Client: The target is a DUF1488 domain-containing protein from Undibacterium arcticum. Its sequence: MDISFPRDIEAHIDPSEGVAFQAIVDGDRVWCVISREALEDHFDLTSSSGQSWVSTFNQNRGRIEEVATRLLERSSGTERLLSTGDF
The starting binder is a nanobody of 122 residues. Its sequence: QVQLQESGGGLVQAGGSLRLSCAASGSTSSIYAMGWYRQAPGKEREFVATIRFLGSTDYADSVKGRFTISRDNAKNTVYLQMNSLKPEDTAVYYCAVNLLFPKGIVENVDYWGQGTQVTVSS

Predicted starting complex, target first:
Amino acid sequence: MDISFPRDIEAHIDPSEGVAFQAIVDGDRVWCVISREALEDHFDLTSSSGQSWVSTFNQNRGRIEEVATRLLERSSGTERLLSTGDF
Amino acid sequence: QVQLQESGGGLVQAGGSLRLSCAASGSTSSIYAMGWYRQAPGKEREFVATIRFLGSTDYADSVKGRFTISRDNAKNTVYLQMNSLKPEDTAVYYCAVNLLFPKGIVENVDYWGQGTQVTVSS
Repeated sequence: MDISFPRDIEAHIDPSEGVAFQAIVDGDRVWCVISREALEDHFDLTSSSGQSWVSTFNQNRGRIEEVATRLLERSSGTERLLSTGDF
Repeated sequence: QVQLQESGGGLVQAGGSLRLSCAASGSTSSIYAMGWYRQAPGKEREFVATIRFLGSTDYADSVKGRFTISRDNAKNTVYLQMNSLKPEDTAVYYCAVNLLFPKGIVENVDYWGQGTQVTVSS
């Protein structure tokens, strides 16, 4: 399975779910989301910090993409939500 | 490329119900959201409902409480359950795909279905 993470589409907030970003899985674009709770629990997202969801994602993107890779591989690309328990 | 096939339209009496279906095929993992728009004769095409790939929904005010959008991810199919239908709901209903977050405007839609006629008689 060939997995990469394109940067031509900016990560963006999904207000009900977290931060959405794209992977490429065997040449096909795939939407992924890291949940707001995962950003809070593992990447220091707090409302009091003033830090946005997207900036928290971007500062930690390497680690998030590593976890996304493992999730996509074990699910053959069908699991696309990174929950707090995946970290 | 995404292809869309709608079904379920028809003629129904006011107060009745219809269920529309739209099946997506092709590059379906790139779809952020699927939804429905409608166009009555002589009017602009307008947003009805959308469902995003993780299940969250949004509705036009005119249909809230009467219409419900849902999806079957395994079949890449969305449904629009239309209850308490009114003559004002008469329109061609179009399935729509957004590759990015849907804004509820026609210009934001990436792929359209061919449309299915819904006619509500009094």
Both are numbered sequentially along the chain. How does the starting design sit?

Consultant: All three binding loops touch the target, mostly along strands that include target residues H12 to D14 and D28 to V33. These structures and binding effects are computed, not measured, and may be wrong. In CDR1, binder S29 and S30 hydrogen-bond around target R29, W31 and R80, while Y32 lies against H12, A20 and W31 and hydrogen-bonds to D14. In CDR2, F53 covers W31 and V33, L54 nestles among E17, V33 and L81, and S56 hydrogen-bonds to S16. In CDR3, the backbone of L99 bonds to W31, L100 touches I9 and W31, and F101 touches H12 and P15. This design is the first template.

Client: Round 1 makes one mutation in CDR2, L54->F. What happens?

Consultant: Predicted affinity decreases sharply, so the template stays. L54 fills a mostly greasy spot beside target V33 and L81, next to E17. With F54, the model finds no binding position it trusts. Phenylalanine is also greasy but bulkier, so a likely reason is that this template leaves it too little room.

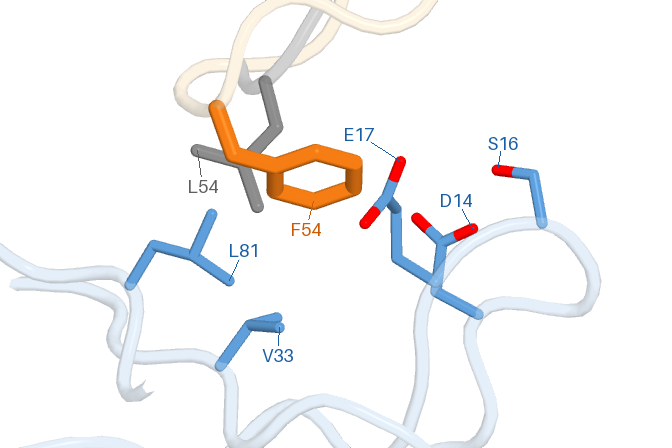
Close-up of L54->F near target E17, V33 and L81, with the old side chain in gray, the new one in orange and the target's residues in blue. Dashes in these pictures mark polar contacts in a single prediction; the text follows the consensus of the predictions, so the two can differ.

Client: Round 2 combines Y32->P in CDR1 with L54->F and S56->R in CDR2. How does the trio do?

Consultant: It brings a sharp decrease in predicted affinity, and the template is unchanged. No reliable placement emerges for any of the three. Proline has neither the aromatic ring nor the hydroxyl with which Y32 meets H12, A20, W31 and D14, which probably hurts. L54->F already fails alone, though, and the effect of S56->R can't be separated.

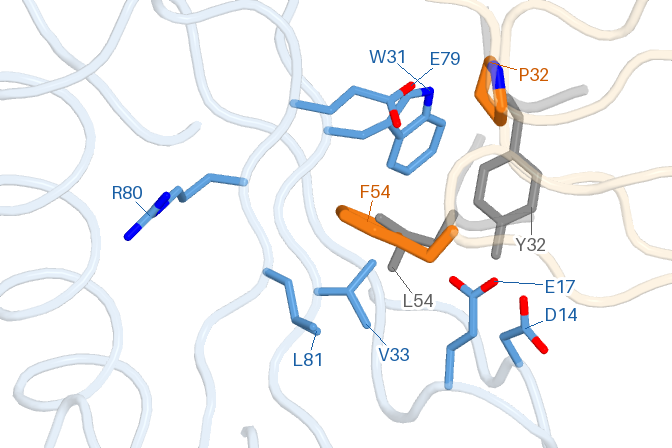
Close-up of Y32->P and L54->F, with target D14, E17, W31, V33 and L81 among the residues drawn.

Client: Round 3 turns to CDR3 with L100->M. Does that matter?

Consultant: Yes, predicted affinity increases, and L100->M enters the template. L100 touches target I9 and W31; M100 keeps both and adds H12. The longer, flexible methionine side chain probably helps it reach that extra residue. The gain comes even though the backbone of S29 loses its hydrogen bond to R80.

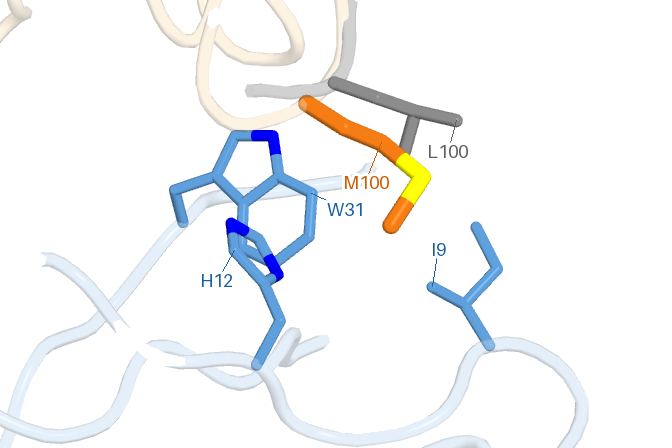
Close-up of L100->M beside target I9, H12 and W31.

Client: Round 4 adds S56->N, in CDR2, to that template. What is the effect?

Consultant: The model again expects higher affinity, and N56 is carried forward. In the template, S56 only grazes target D14, S16 and E17. N56 instead forms a hydrogen bond with E17, plausibly because its longer polar side chain extends farther. Elsewhere S30 gains contact with R29, while M100 lets go of I9.

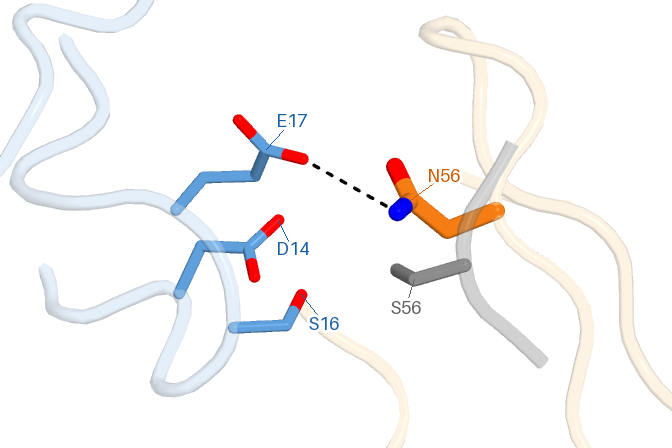
Close-up of S56->N beside target D14, S16 and E17.

Client: Round 5 tries L54->F once more, now with M100 and N56 in place. Does the new background change the result?

Consultant: No. Predicted affinity decreases sharply here too, and L54 remains in the template. It still sits among E17, V33 and L81, and the phenylalanine version again has no dependable pose. Lack of room for the larger ring remains a reasonable guess in this setting.

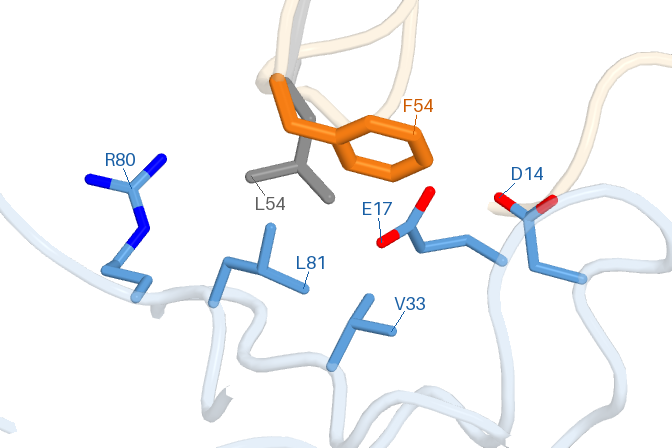
Close-up of L54->F on the updated template, with target E17, V33 and L81 among the residues drawn.

Client: Round 6 changes three CDR1 residues together: S29->D, S30->T and Y32->F. And the outcome?

Consultant: A sharp decrease in predicted affinity; none of the three is kept. S29 hydrogen-bonds to the backbone of R29, S30 bonds to R29 and W31 through its own backbone, and Y32 holds D14. The model can't place the altered loop dependably. Y32->F removes the hydroxyl, a likely handicap next to D14, but the trio doesn't show how the damage is shared.

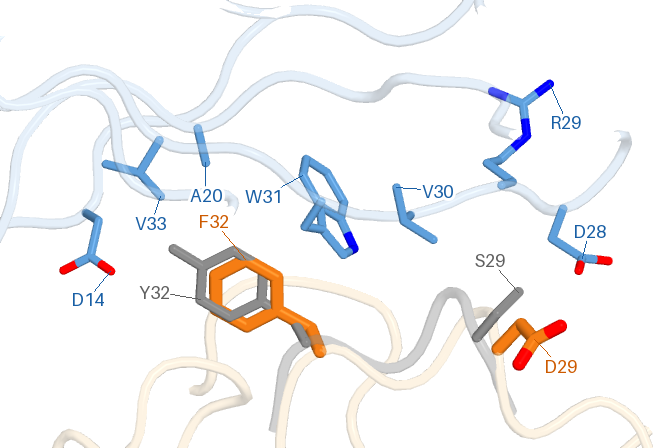
Close-up of S29->D and Y32->F, with target D14, D28, R29 and W31 among the residues drawn.

Client: Round 7 puts a charge into CDR2 with L54->E. What then?

Consultant: Predicted affinity falls sharply, and the template holds. L54 offers a greasy surface to V33 and L81, with the acidic E17 alongside. Glutamate is negatively charged, so it probably suits neither the greasy neighbors nor E17. No trustworthy pose comes out.

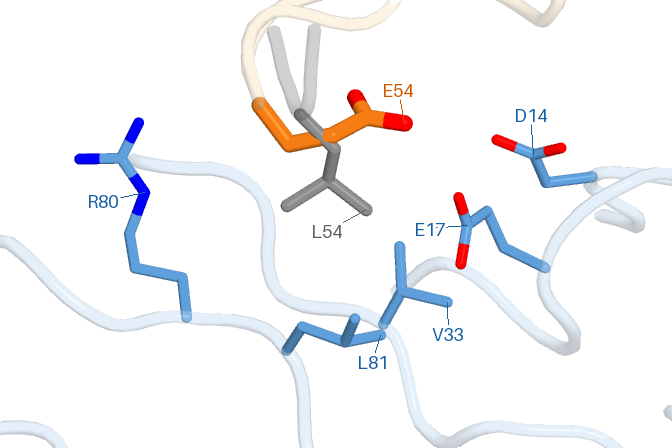
Close-up of L54->E, with target E17, V33 and L81 among the residues drawn.

Client: Round 8 joins S29->N and Y32->H in CDR1 to L99->I in CDR3. Where does that lead?

Consultant: To much weaker predicted binding, with the template left alone. The model has no firm position for the variant, so its new contacts can't be read. Histidine keeps a ring but loses tyrosine's phenol, which may weaken the hold on D14. L99 bonds to W31 through its backbone, and the test can't say whether isoleucine disturbs that.

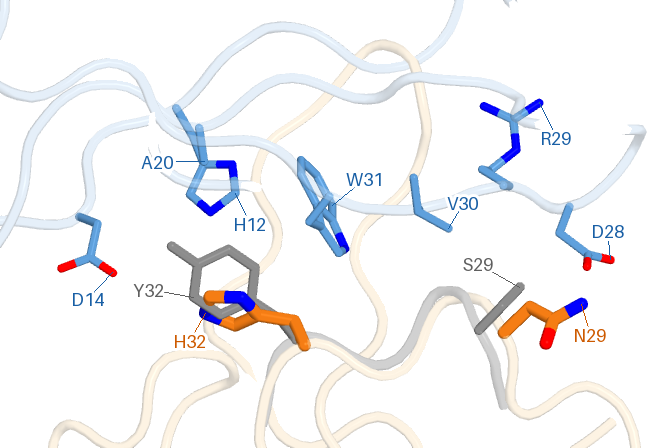
Close-up of S29->N and Y32->H, laid onto the earlier design's pose, with target D14, D28, R29 and W31 among the residues drawn.

Client: Round 9 takes S29->N by itself. Is it acceptable alone?

Consultant: Not according to the model: predicted affinity drops sharply, and S29 stays. Its side chain hydrogen-bonds to the backbone of R29. N29 bonds to D28 instead, and S30 loses both its backbone bond with R29 and its contact with that residue. The larger asparagine probably unsettles this small, close-fitting stretch.

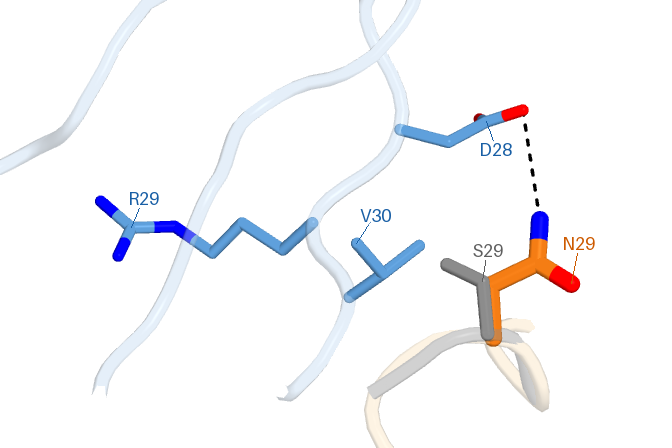
Close-up of S29->N beside target D28, R29 and V30.

Client: Round 10 strips the neighboring side chain with S30->G. What does that do?

Consultant: It sharply decreases predicted affinity, so S30 is retained. G30 keeps the backbone hydrogen bonds to R29 and W31; only the side chain's contact with R29 disappears. That seems a small loss for so large a drop, and the contacts don't fully explain it. Glycine's extra flexibility may make the loop less settled.

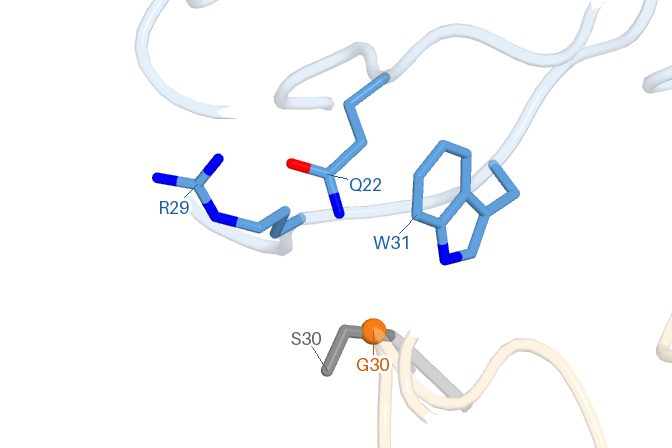
Close-up of S30->G beside target Q22, R29 and W31.

Client: Round 11 isolates Y32->F, which removes only the hydroxyl. How much does that group count for?

Consultant: A great deal, it seems, since predicted affinity decreases sharply and the template keeps Y32. The tyrosine touches H12, D14, A20 and W31 and hydrogen-bonds to D14. F32 still meets A20 and W31 but loses that bond and its contacts with H12 and D14. Binder R52 gains contact with D14, yet this doesn't make up for it. Losing the polar hydroxyl is the likely cause.

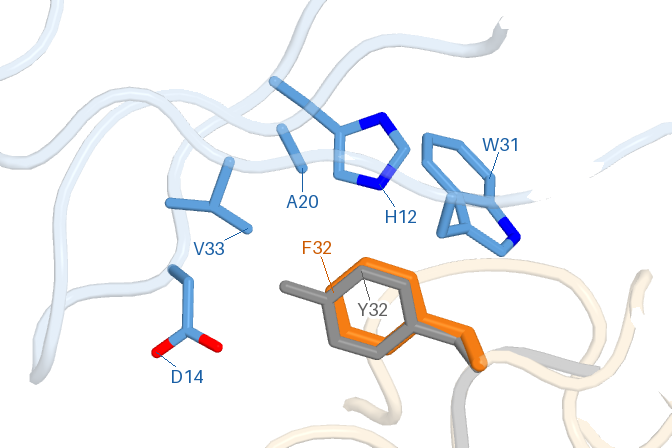
Close-up of Y32->F beside target H12, D14, A20, W31 and V33.

Client: Round 12 tests Y32->M. Can a flexible greasy side chain stand in?

Consultant: Predicted affinity again goes down sharply, and tyrosine stays. Methionine can be greasy against A20 and W31, but it has neither the aromatic ring nor the hydroxyl that serves D14. That double loss probably matters, and no pose can be relied on.

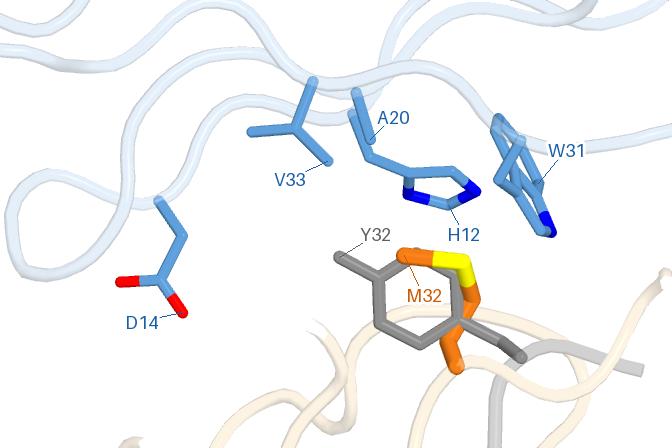
Close-up of Y32->M beside target H12, D14, A20, W31 and V33.

Client: Round 13 moves to CDR3 with F101->Y. Does the added hydroxyl change anything?

Consultant: Predicted affinity is essentially unchanged, and the template keeps F101. Both residues touch D14 and P15 and hydrogen-bond to H12 through the backbone. The new hydroxyl makes no listed contact of its own, which fits the flat result.

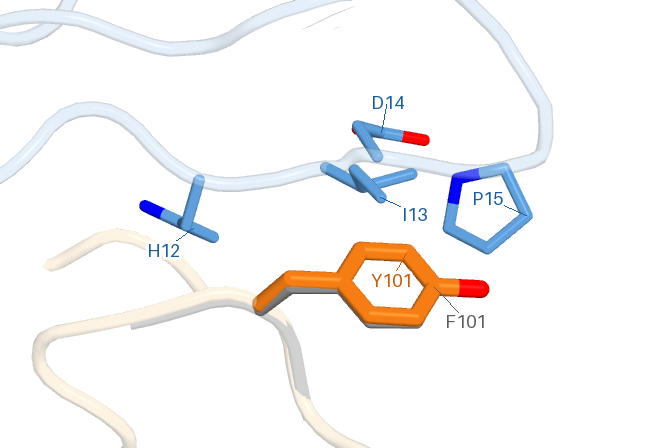
Close-up of F101->Y beside target H12, I13, D14 and P15.

Client: Round 14 spans all three loops: Y32->W, L54->R and M100->Q. What is the verdict?

Consultant: Predicted affinity decreases sharply, and no mutation is adopted. The model can't seat the variant dependably. Tryptophan is aromatic but larger and lacks tyrosine's hydroxyl, arginine puts a charge beside V33 and L81, and glutamine is more polar than the methionine resting on H12 and W31. Any of these could hurt; the test doesn't separate them.

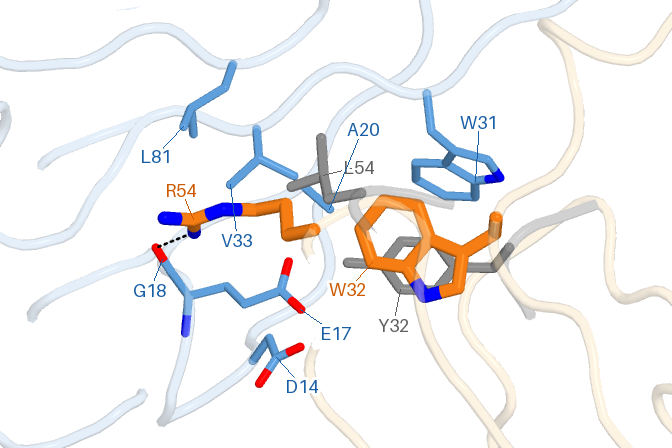
Close-up of Y32->W and L54->R, with target D14, E17, W31, V33 and L81 among the residues drawn.

Client: Round 15 combines T28->I in CDR1, L54->F in CDR2 and F101->P in CDR3. How does this set fare?

Consultant: Predicted affinity increases, and all three enter the template. F54 now settles against E17, V33 and L81, just as L54 did, so its size is not a barrier in every setting. P101 trades the contact with P15 and the backbone bond to H12 for contacts with H12, I13 and D14. I28, like T28, has no steady target contact. R52 gains D14 and E17, and Y32 swaps H12 for V33. Which mutation drives the gain is unknown.

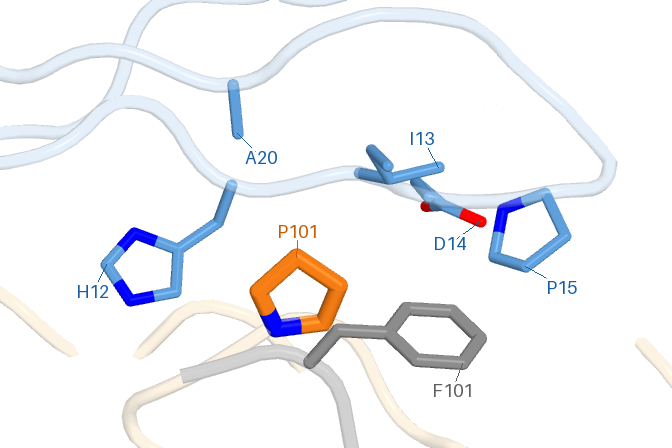
Close-up of F101->P beside target H12, I13, D14, P15 and A20.

Client: Round 16 applies S29->F, Y32->D and F53->W to this new template. What follows?

Consultant: A sharp decrease in predicted affinity, so the template stands. Y32->D puts a negative charge where tyrosine meets the acidic D14, a probable source of repulsion. S29 is small and bonds to the backbone of R29, while F53 covers W31, C32, V33 and R80. With all three changed and no reliable pose, the blame can't be divided.

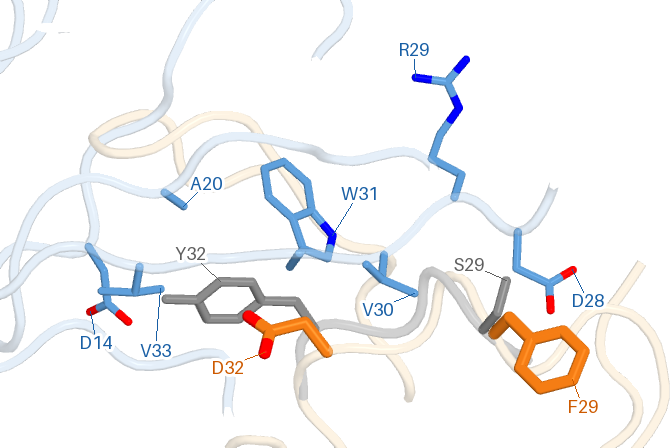
Close-up of S29->F and Y32->D, laid onto the earlier design's pose, with target D14, D28, R29 and W31 among the residues drawn.

Client: So which design ends up best?

Consultant: The template from round 15, with T28->I, L54->F, S56->N, L100->M and F101->P. Its predicted affinity is far higher than the starting design's. Its sequence: QVQLQESGGGLVQAGGSLRLSCAASGSISSIYAMGWYRQAPGKEREFVATIRFFGNTDYADSVKGRFTISRDNAKNTVYLQMNSLKPEDTAVYYCAVNLMPPKGIVENVDYWGQGTQVTVSS

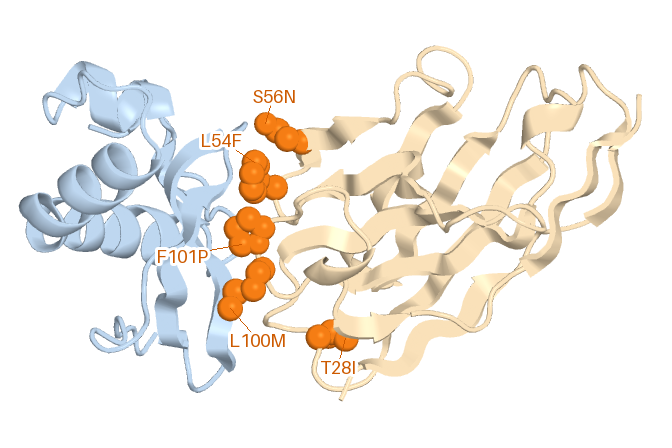
The whole final complex, with the target in pale blue, the binder in pale orange and the side chains that differ from the start as orange spheres.

Client: What does this target want from a binder?

Consultant: The predictions favor tyrosine at 32 above all. Losing only its hydroxyl is costly, and no replacement tried there succeeds, though several were tested in company. Position 29 favors a small serine bonding to the R29 backbone, and S30 is best left alone, since even glycine costs much.

In CDR2, position 54 wants a greasy side chain against V33 and L81. Leucine works; phenylalanine works only alongside T28->I and F101->P, and glutamate fails alone. Asparagine at 56 suits E17. The unchanged R52 forms predicted salt bridges with D14 and E17, so positive charge fits that acidic patch. F53 covers W31 and V33, but its only test is within a failed trio.

In CDR3, methionine at 100 serves H12 and W31, and L99 contributes through its backbone. Position 101 is more forgiving: tyrosine matches phenylalanine, and proline is accepted within a successful set. The main things to avoid are negative charge near D14 and E17, and loss of the Y32 hydroxyl.